Interviewer: What is the target, and where does the binder sit?

Designer: It is the competence protein ComK from Aliicoccus persicus. An 87-residue helical minibinder lies against one of its strands and the nearby loops and helix. Every structure and binding effect here is computed rather than measured.

Interviewer: The target sequence is: MTKAALNHNVLYIEPISHPEFLCHVVFAKGRTLPMKTAAEHHIDHVLIECFGASIASRKLNVKRAHNIKRLVPIIIDDTHDFVMFPLHSCKYNNAIWLNLRHVMKFIPTESGTMITFRTGDTMHTHIDTRVCENQYRRALEVLDYFKKFKHLNISYTIE

The starting binder, our first baseline, is: SKAEKVIKAVIIYAKMAGKQGKEAKDFIKKAEEMLEKKASLKSFGKYLKNSIPDLAKGYDVSEEEFVGDLAFYLSYNYKISLEKLLQ

Here is the predicted structure of the unmutated complex.
């Protein structure tokens, strides 16, 4: 059962206030999965099981290449544009994580931001639109750099 | 009991996984009845397997997507193998 993992069809992972669950994983058409473990656990798990990597190793690569110290976008699978990025850092596992693959645009609202997805789905967050846009831009830059330079980074020494 | 734990976990999924249409509500009602009557794990597994087409239709997803989502939920939250439950 170790093969049942987070996949690139996820739209976002949002923390929830619930006695048993820490977050829900959201897919298109309103499908959600309540989860007892935090978003970073699921991201780390799919990296370990499917890509021979870890959240720690992906963060390190991003920090070195882009001088990003916080709110680090995490590349899971560049071939599917599967990049999870957080909108803010907050104690007690409060970050919303978006999948770059599906994000279309950010629309300011009275109380924050409406996020639209290429699937036609939307979500609302209290996070300021400029913050959302900055994090999205950082995720795009990280993915673009990774795609352009992965062949120049000779990773042949193992395997 | 193991059966009781599994039935409860699946009921929670059906209640929380999306908008509860008729198919989900019908499934939940029967599953709660089976829980109250202490149905066996084998009996519930057969019922769940037979319910997958209706549940997938109710959530407007393919059967493959429904099974994958449920397997992920059960494995991570409860260390329950959906594959073994449906065999």
């Amino acid at each position: 059962m170790t093969k049942a993992a987070l996949n690139h069809n996820v739209l976002y992972i949002e923390p929830i206030s619930h006695p048993e669950f820490l977050c829900h994983v959201v897919f298109a058409k309103g499908r959600t999965l309540p989860m007892k473990t935090a978003a970073e656990h699921h991201i780390d798990h799919v990296l370990i099981e499917c890509f021979g990597a870890s959240i720690a190793s992906r963060k390190l690569n991003v920090k070195r290449a882009h001088n990003i110290k916080r709110l680090v976008p995490i590349i899971i699978d560049d071939t599917h544009d599967f990049v999870m990025f957080p909108l803010h850092s907050c104690k007690y596992n409060n970050a919303i994580w978006l999948n770059l693959r599906h994000v279309m645009k950010f629309i300011p609202t009275e109380s924050g931001t409406m996020i639209t997805f290429r699937t036609g789905d939307t979500m609302h967050t209290h996070i300021d639109t400029r913050v959302c846009e900055n994090q999205y831009r950082r995720a795009l830059e990280v993915l673009d750099y990774f795609k352009k330079f992965k062949h120049l980074n000779i990773s042949y020494t193992i395997e | 009991s193991k059966a009781e734990k599994v039935i409860k976990a699946v009921i929670i999924y059906a209640k929380m996984a999306g908008k509860q249409g008729k198919e989900a509500k019908d499934f939940i009602k029967k599953a709660e009845e089976m829980l109250e009557k202490k149905a066996s794990l084998k009996s519930f597994g057969k019922y769940l397997k037979n319910s997958i087409p209706d549940l997938a239709k109710g959530y407007d997803v393919s059967e493959e997507e429904f099974v994958g989502d449920l397997a992920f939920y059960l494995s991570y939250n409860y260390k329950i193998s959906l594959e073994k439950l449906l065999q």

Binder Ala71 grazes target Ala4, while binder Asn77 rests on target Met35 and Lys36 and hydrogen-bonds to the backbone of Pro34 and Lys36. Is Ala71 to Val with Asn77 to Leu harmful or helpful?

Designer: Very harmful, by prediction, with no reliable bound arrangement emerging. Leucine's side chain cannot make those hydrogen bonds, a likely cause, though valine may contribute.

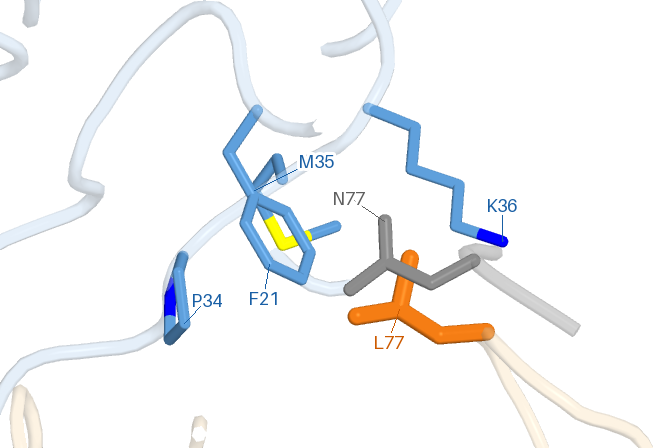
Asn77 to Leu near target Pro34, Met35 and Lys36, with the old side chain gray, the new one orange and target residues blue. These views use one predicted model apiece and draw its polar contacts as dashes; only those that persist from model to model count as bonds in the text.

Interviewer: Binder Phe72 nestles among target Ala4, Ala5, Leu6, Leu33 and Met35. Would a Phe72 to Tyr design outcompete the baseline?

Designer: Yes, by a wide predicted margin, and it becomes the baseline. The ring keeps its neighbours and adds packing and a hydrogen bond with target His42. That probably outweighs the loss of binder Met16's backbone hydrogen bond to target Thr32.

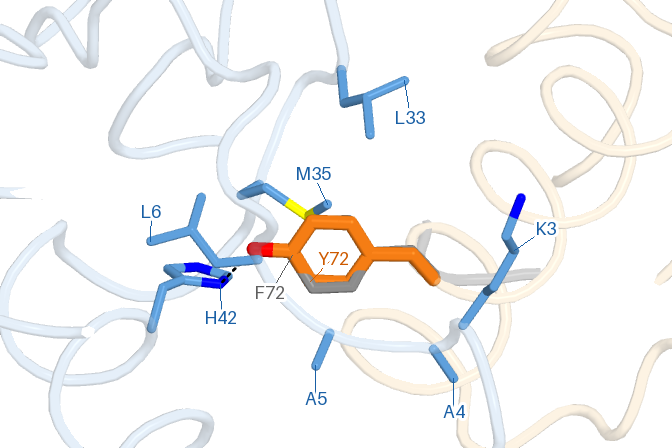
Phe72 to Tyr among target Ala4, Ala5, Leu6, Leu33, Met35 and His42.

Interviewer: Binder Ile12 touches target Phe21, and binder Asn77 holds the target backbone. With Ile12 to Lys and Asn77 to Asp, should we expect improvement?

Designer: No, expect a steep decline. The binder cannot be placed with confidence. Lysine brings charge to an aromatic contact and aspartate lacks asparagine's hydrogen-bond donor, so either could be responsible.

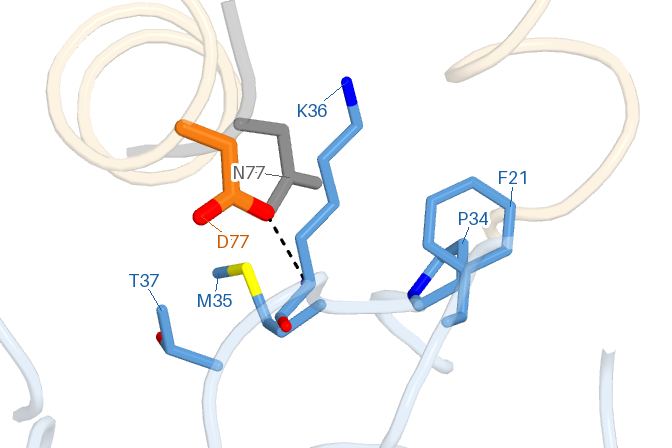
Asn77 to Asp beside target Pro34, Met35 and Lys36.

Interviewer: Binder Gly68 has no stable target contact, while Tyr72 bonds to target His42. What happens with Gly68 to Asp and Tyr72 back to Phe?

Designer: Predicted binding gets much weaker. Asp68 finds no partner, Phe72 loses target His42 and Leu6, and binder Asp60 loses its salt bridge to target Lys29. The missing hydroxyl probably explains much of this.

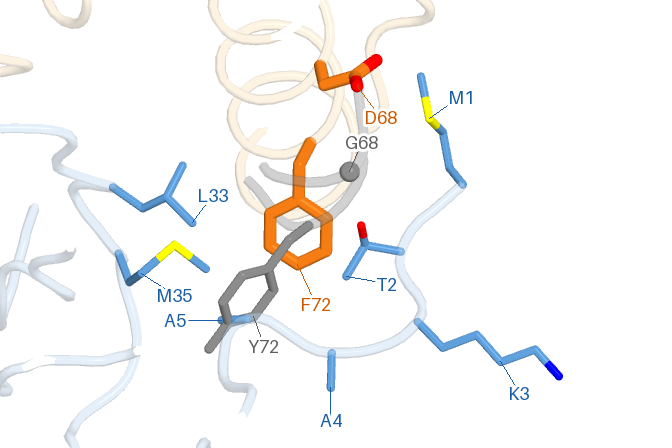
Tyr72 to Phe and Gly68 to Asp, with target Ala4, Ala5, Leu33 and Met35.

Interviewer: Binder Glu65 brushes target Asn9 and Arg31; binder Asp69 salt-bridges that arginine and touches target Leu33. Does Glu65 to Gln with Asp69 to Asn help or harm?

Designer: It is predicted to harm greatly, leaving no convincing complex. Removing both negative charges near Arg31, with nothing to compensate, may be the problem.

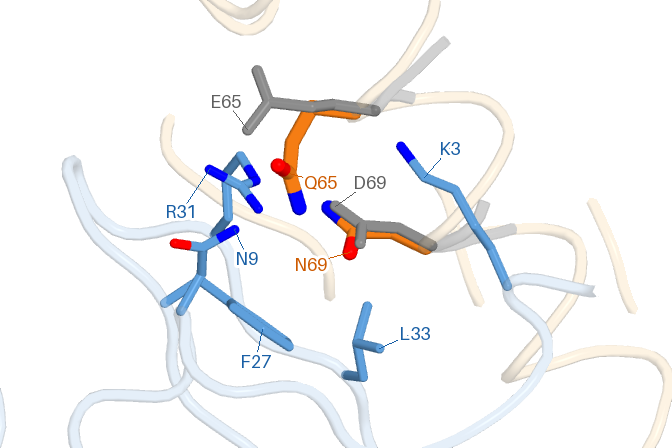
Asp69 to Asn and Glu65 to Gln, overlaid on the earlier design's pose, near target Asn9, Arg31 and Leu33.

Interviewer: Binder Asn77 and Tyr78 both lean on target Lys36. Would Asn77 to Lys with Tyr78 to Ala beat the baseline?

Designer: No, it is expected to lose badly, and its placement is uncertain. The new lysine may repel Lys36 and forfeit the backbone hydrogen bonds, while alanine removes a ring's worth of packing.

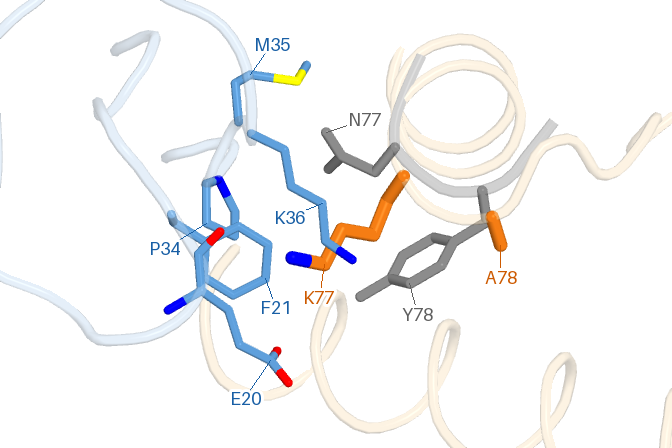
Asn77 to Lys and Tyr78 to Ala, overlaid on the earlier design's pose, near target Pro34, Met35 and Lys36.

Interviewer: Binder Ala17 pairs backbone to backbone with target Thr32, and binder Tyr73 covers target Pro34. Should Ala17 to Asn with Tyr73 to Val improve things?

Designer: No, expect a decline. Asn17 loses the backbone hydrogen bond, Val73 shifts to target Leu33 and Met35, and binder Asp60 releases target Lys29. Either mutation might disturb the fit along the strand.

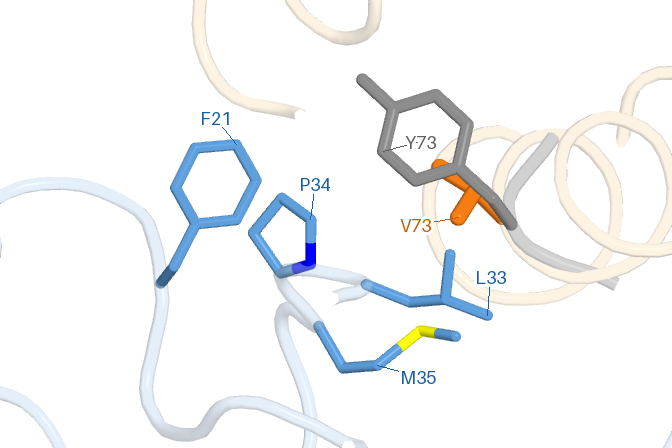
Tyr73 to Val near target Phe21, Leu33, Pro34 and Met35.

Interviewer: Binder Tyr72 spans a hydrophobic patch and reaches target His42. What happens if we go with Tyr72 to Ala?

Designer: Modelled binding weakens sharply. Alanine only skims target Lys3 and Met35, which suggests that the tyrosine is a central anchor.

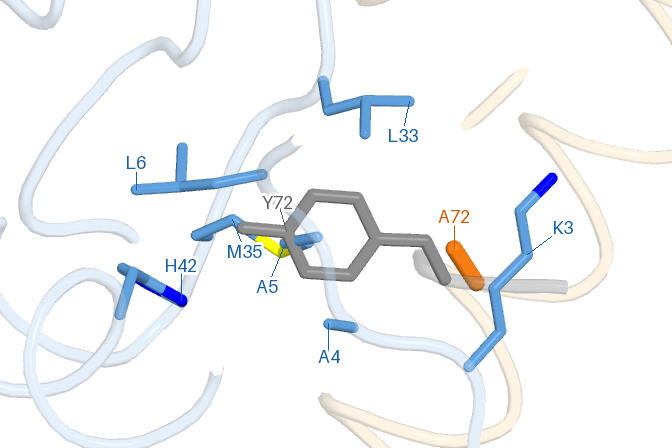
Tyr72 to Ala among target Lys3, Leu6, Leu33, Met35 and His42.

Interviewer: Binder Tyr47 has no lasting target contact, and Ala71 just reaches target Ala4. Is Tyr47 to Phe with Ala71 to Glu harmful or helpful?

Designer: Helpful, the prediction says, and both enter the baseline. Glu71 settles against Ala4, perhaps thanks to its length. Phe47 stays off the interface, but an effect through the binder's fold is possible.

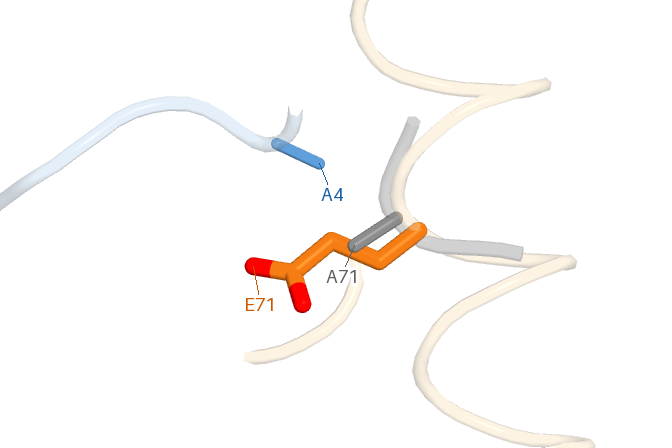
Ala71 to Glu beside target Ala4.

Interviewer: Binder Met16 lies against target Phe21 and Pro34. Would Met16 to Thr outcompete the baseline?

Designer: Plausibly not; they are predicted to be evenly matched, so methionine stays. Threonine keeps only Pro34, and binder Tyr76 switches its hydrogen bond from target His45 to His41. Reaching Phe21 from here seems dispensable.

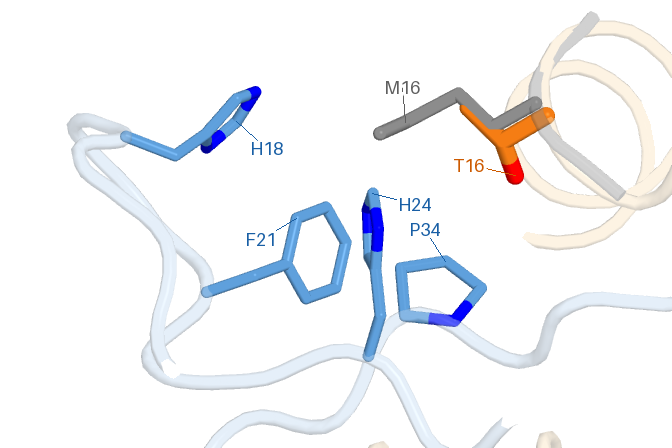
Met16 to Thr near target His18, Phe21, His24 and Pro34.

Interviewer: Binder Asp69 contacts target Arg31 and Leu33, while binder Glu83 grazes target Met1. Should Asp69 to Glu with Glu83 to Gly bring a gain?

Designer: No, expect no meaningful change, and neither is kept. Glu69 retains the Arg31 salt bridge but leaves Leu33, binder Glu65 loses its own bridge to that arginine, and Gly83 makes no stable contact. Added packing elsewhere may offset these losses.

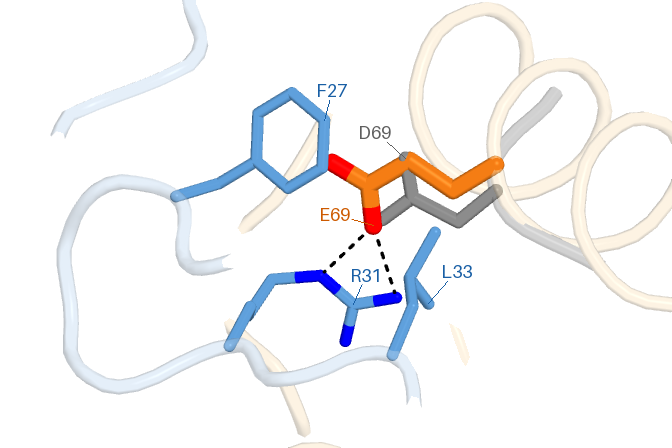
Asp69 to Glu near target Phe27, Arg31 and Leu33.

Interviewer: Binder Ile12 meets target Phe21, and binder Tyr78 meets target Lys36. What happens with Ile12 to Leu and Tyr78 to Trp?

Designer: Computed binding gets weaker. Both keep their partners, and binder Met16 even gains interactions, so the contacts don't explain it.

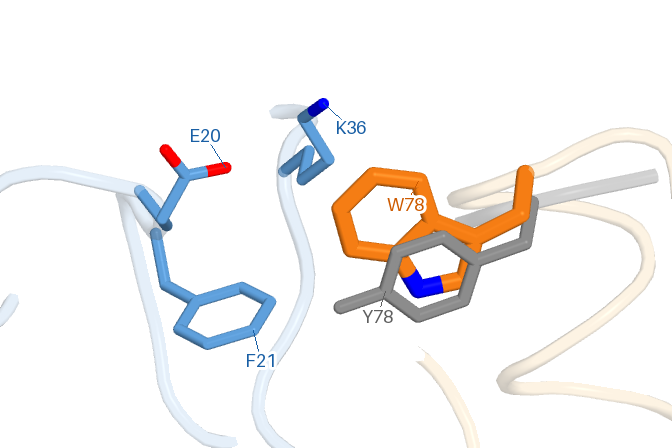
Tyr78 to Trp beside target Glu20, Phe21 and Lys36.

Interviewer: Binder Ala17 bonds to target Thr32, and binder Glu71 rests on target Ala4. Does Ala17 to Leu with Glu71 to Leu help or harm the complex?

Designer: It does great harm, as modelled. Leu17 touches target Arg31 but loses the backbone bond, and Leu71 scarcely reaches Ala4. Bulk at position 17 may keep the backbones apart, though no design isolates that effect.

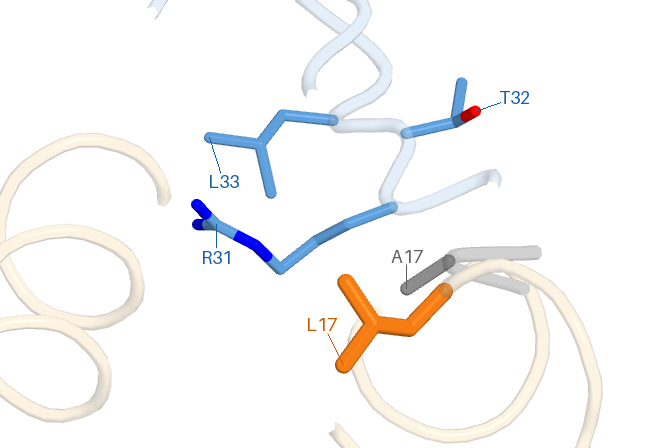
Ala17 to Leu near target Arg31, Thr32 and Leu33.

Interviewer: Val61, in a binder loop, sits against target Arg31. Would Val61 to Ile win out over the baseline?

Designer: Probably not; the predictions are about level, so valine stays. Isoleucine makes the same contact, and its extra carbon apparently adds little.

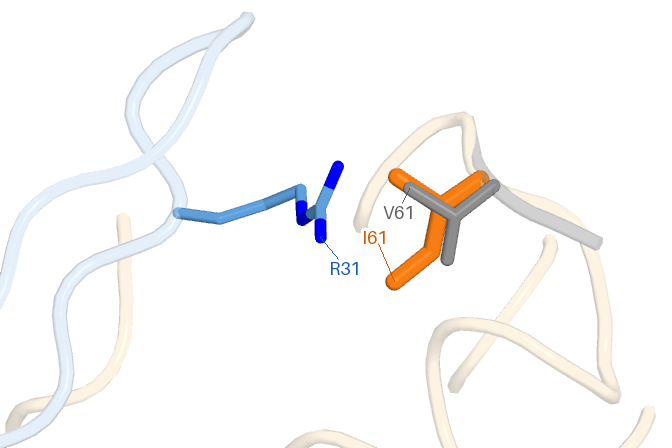
Val61 to Ile beside target Arg31.

Interviewer: Binder Asp69 bridges to target Arg31. Binder Tyr76 touches target Ala5, His41, His42 and His45, hydrogen-bonding to the last. With Asp69 to Leu and Tyr76 to Val, should we expect improvement?

Designer: Yes, improvement is expected, and both join the baseline. Leu69 lies against target Phe27 and Leu33, Val76 meets target Met35, and binder Met16 regains its backbone bond to target Thr32. Hydrophobic packing plausibly repays the lost polar bonds while binder Glu65 still pairs with Arg31, but the credit cannot be divided.

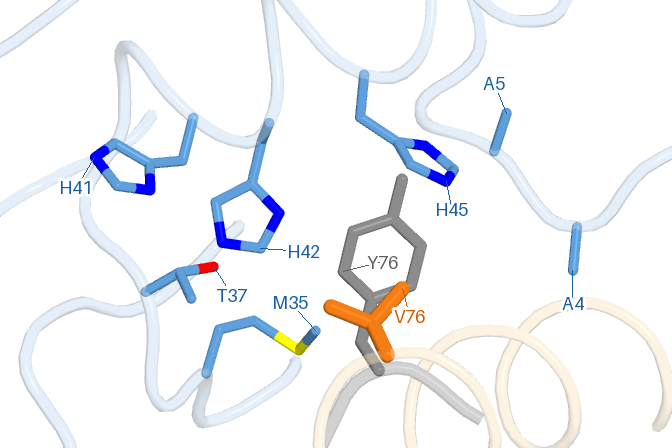
Tyr76 to Val near target Met35, His41, His42 and His45.

Interviewer: Binder Glu65 holds that salt bridge, and Tyr72 bonds to target His42. What happens with Glu65 to Thr and Tyr72 to Phe?

Designer: Predicted binding weakens. Phe72 keeps the hydrophobic contacts but loses His42, Thr65 has no steady partner, and binder Met16's backbone bond disappears. Those polar losses are the likely cause.

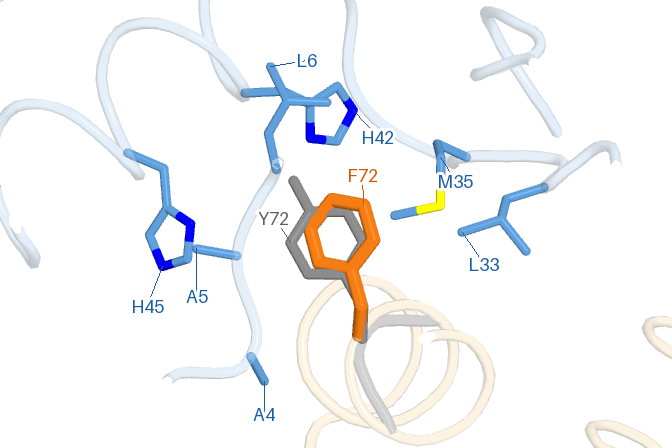
Tyr72 to Phe among target Leu6, Leu33, Met35 and His42.

Interviewer: Which design is best overall?

Designer: The one carrying Tyr47 to Phe, Asp69 to Leu, Ala71 to Glu, Phe72 to Tyr and Tyr76 to Val. It is predicted to bind far better than the start, with a confidently modelled interface.

Its sequence is: SKAEKVIKAVIIYAKMAGKQGKEAKDFIKKAEEMLEKKASLKSFGKFLKNSIPDLAKGYDVSEEEFVGLLEYYLSVNYKISLEKLLQ

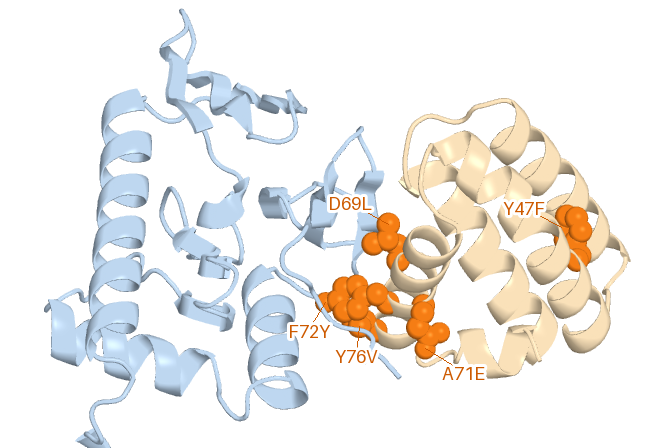
The final complex, with the target pale blue, the binder pale orange and side chains that differ from the start as orange spheres.

Interviewer: So what does this target want from a binder?

Designer: The predictions favor an interface carried by the binder's fourth helix. The clearest preference is tyrosine at 72, covering the hydrophobic patch and bonding to target His42. Paired mutations support asparagine at 77 for the target backbone, an acid at 65 for target Arg31, and leucine at 69 with valine at 76 for target Phe27, Leu33 and Met35. Glu71 and Phe47 are likewise favored together.

On the first helix, they favor a small residue at 17, pairing with target Thr32, and isoleucine at 12 against target Phe21. Threonine at 16 and isoleucine at loop position 61 are tolerated. They argue against removing the ring or hydroxyl at 72 and, less certainly, against replacing Asn77, Tyr73 or Tyr78, enlarging Ala17, or leaving target Arg31 without an acidic partner.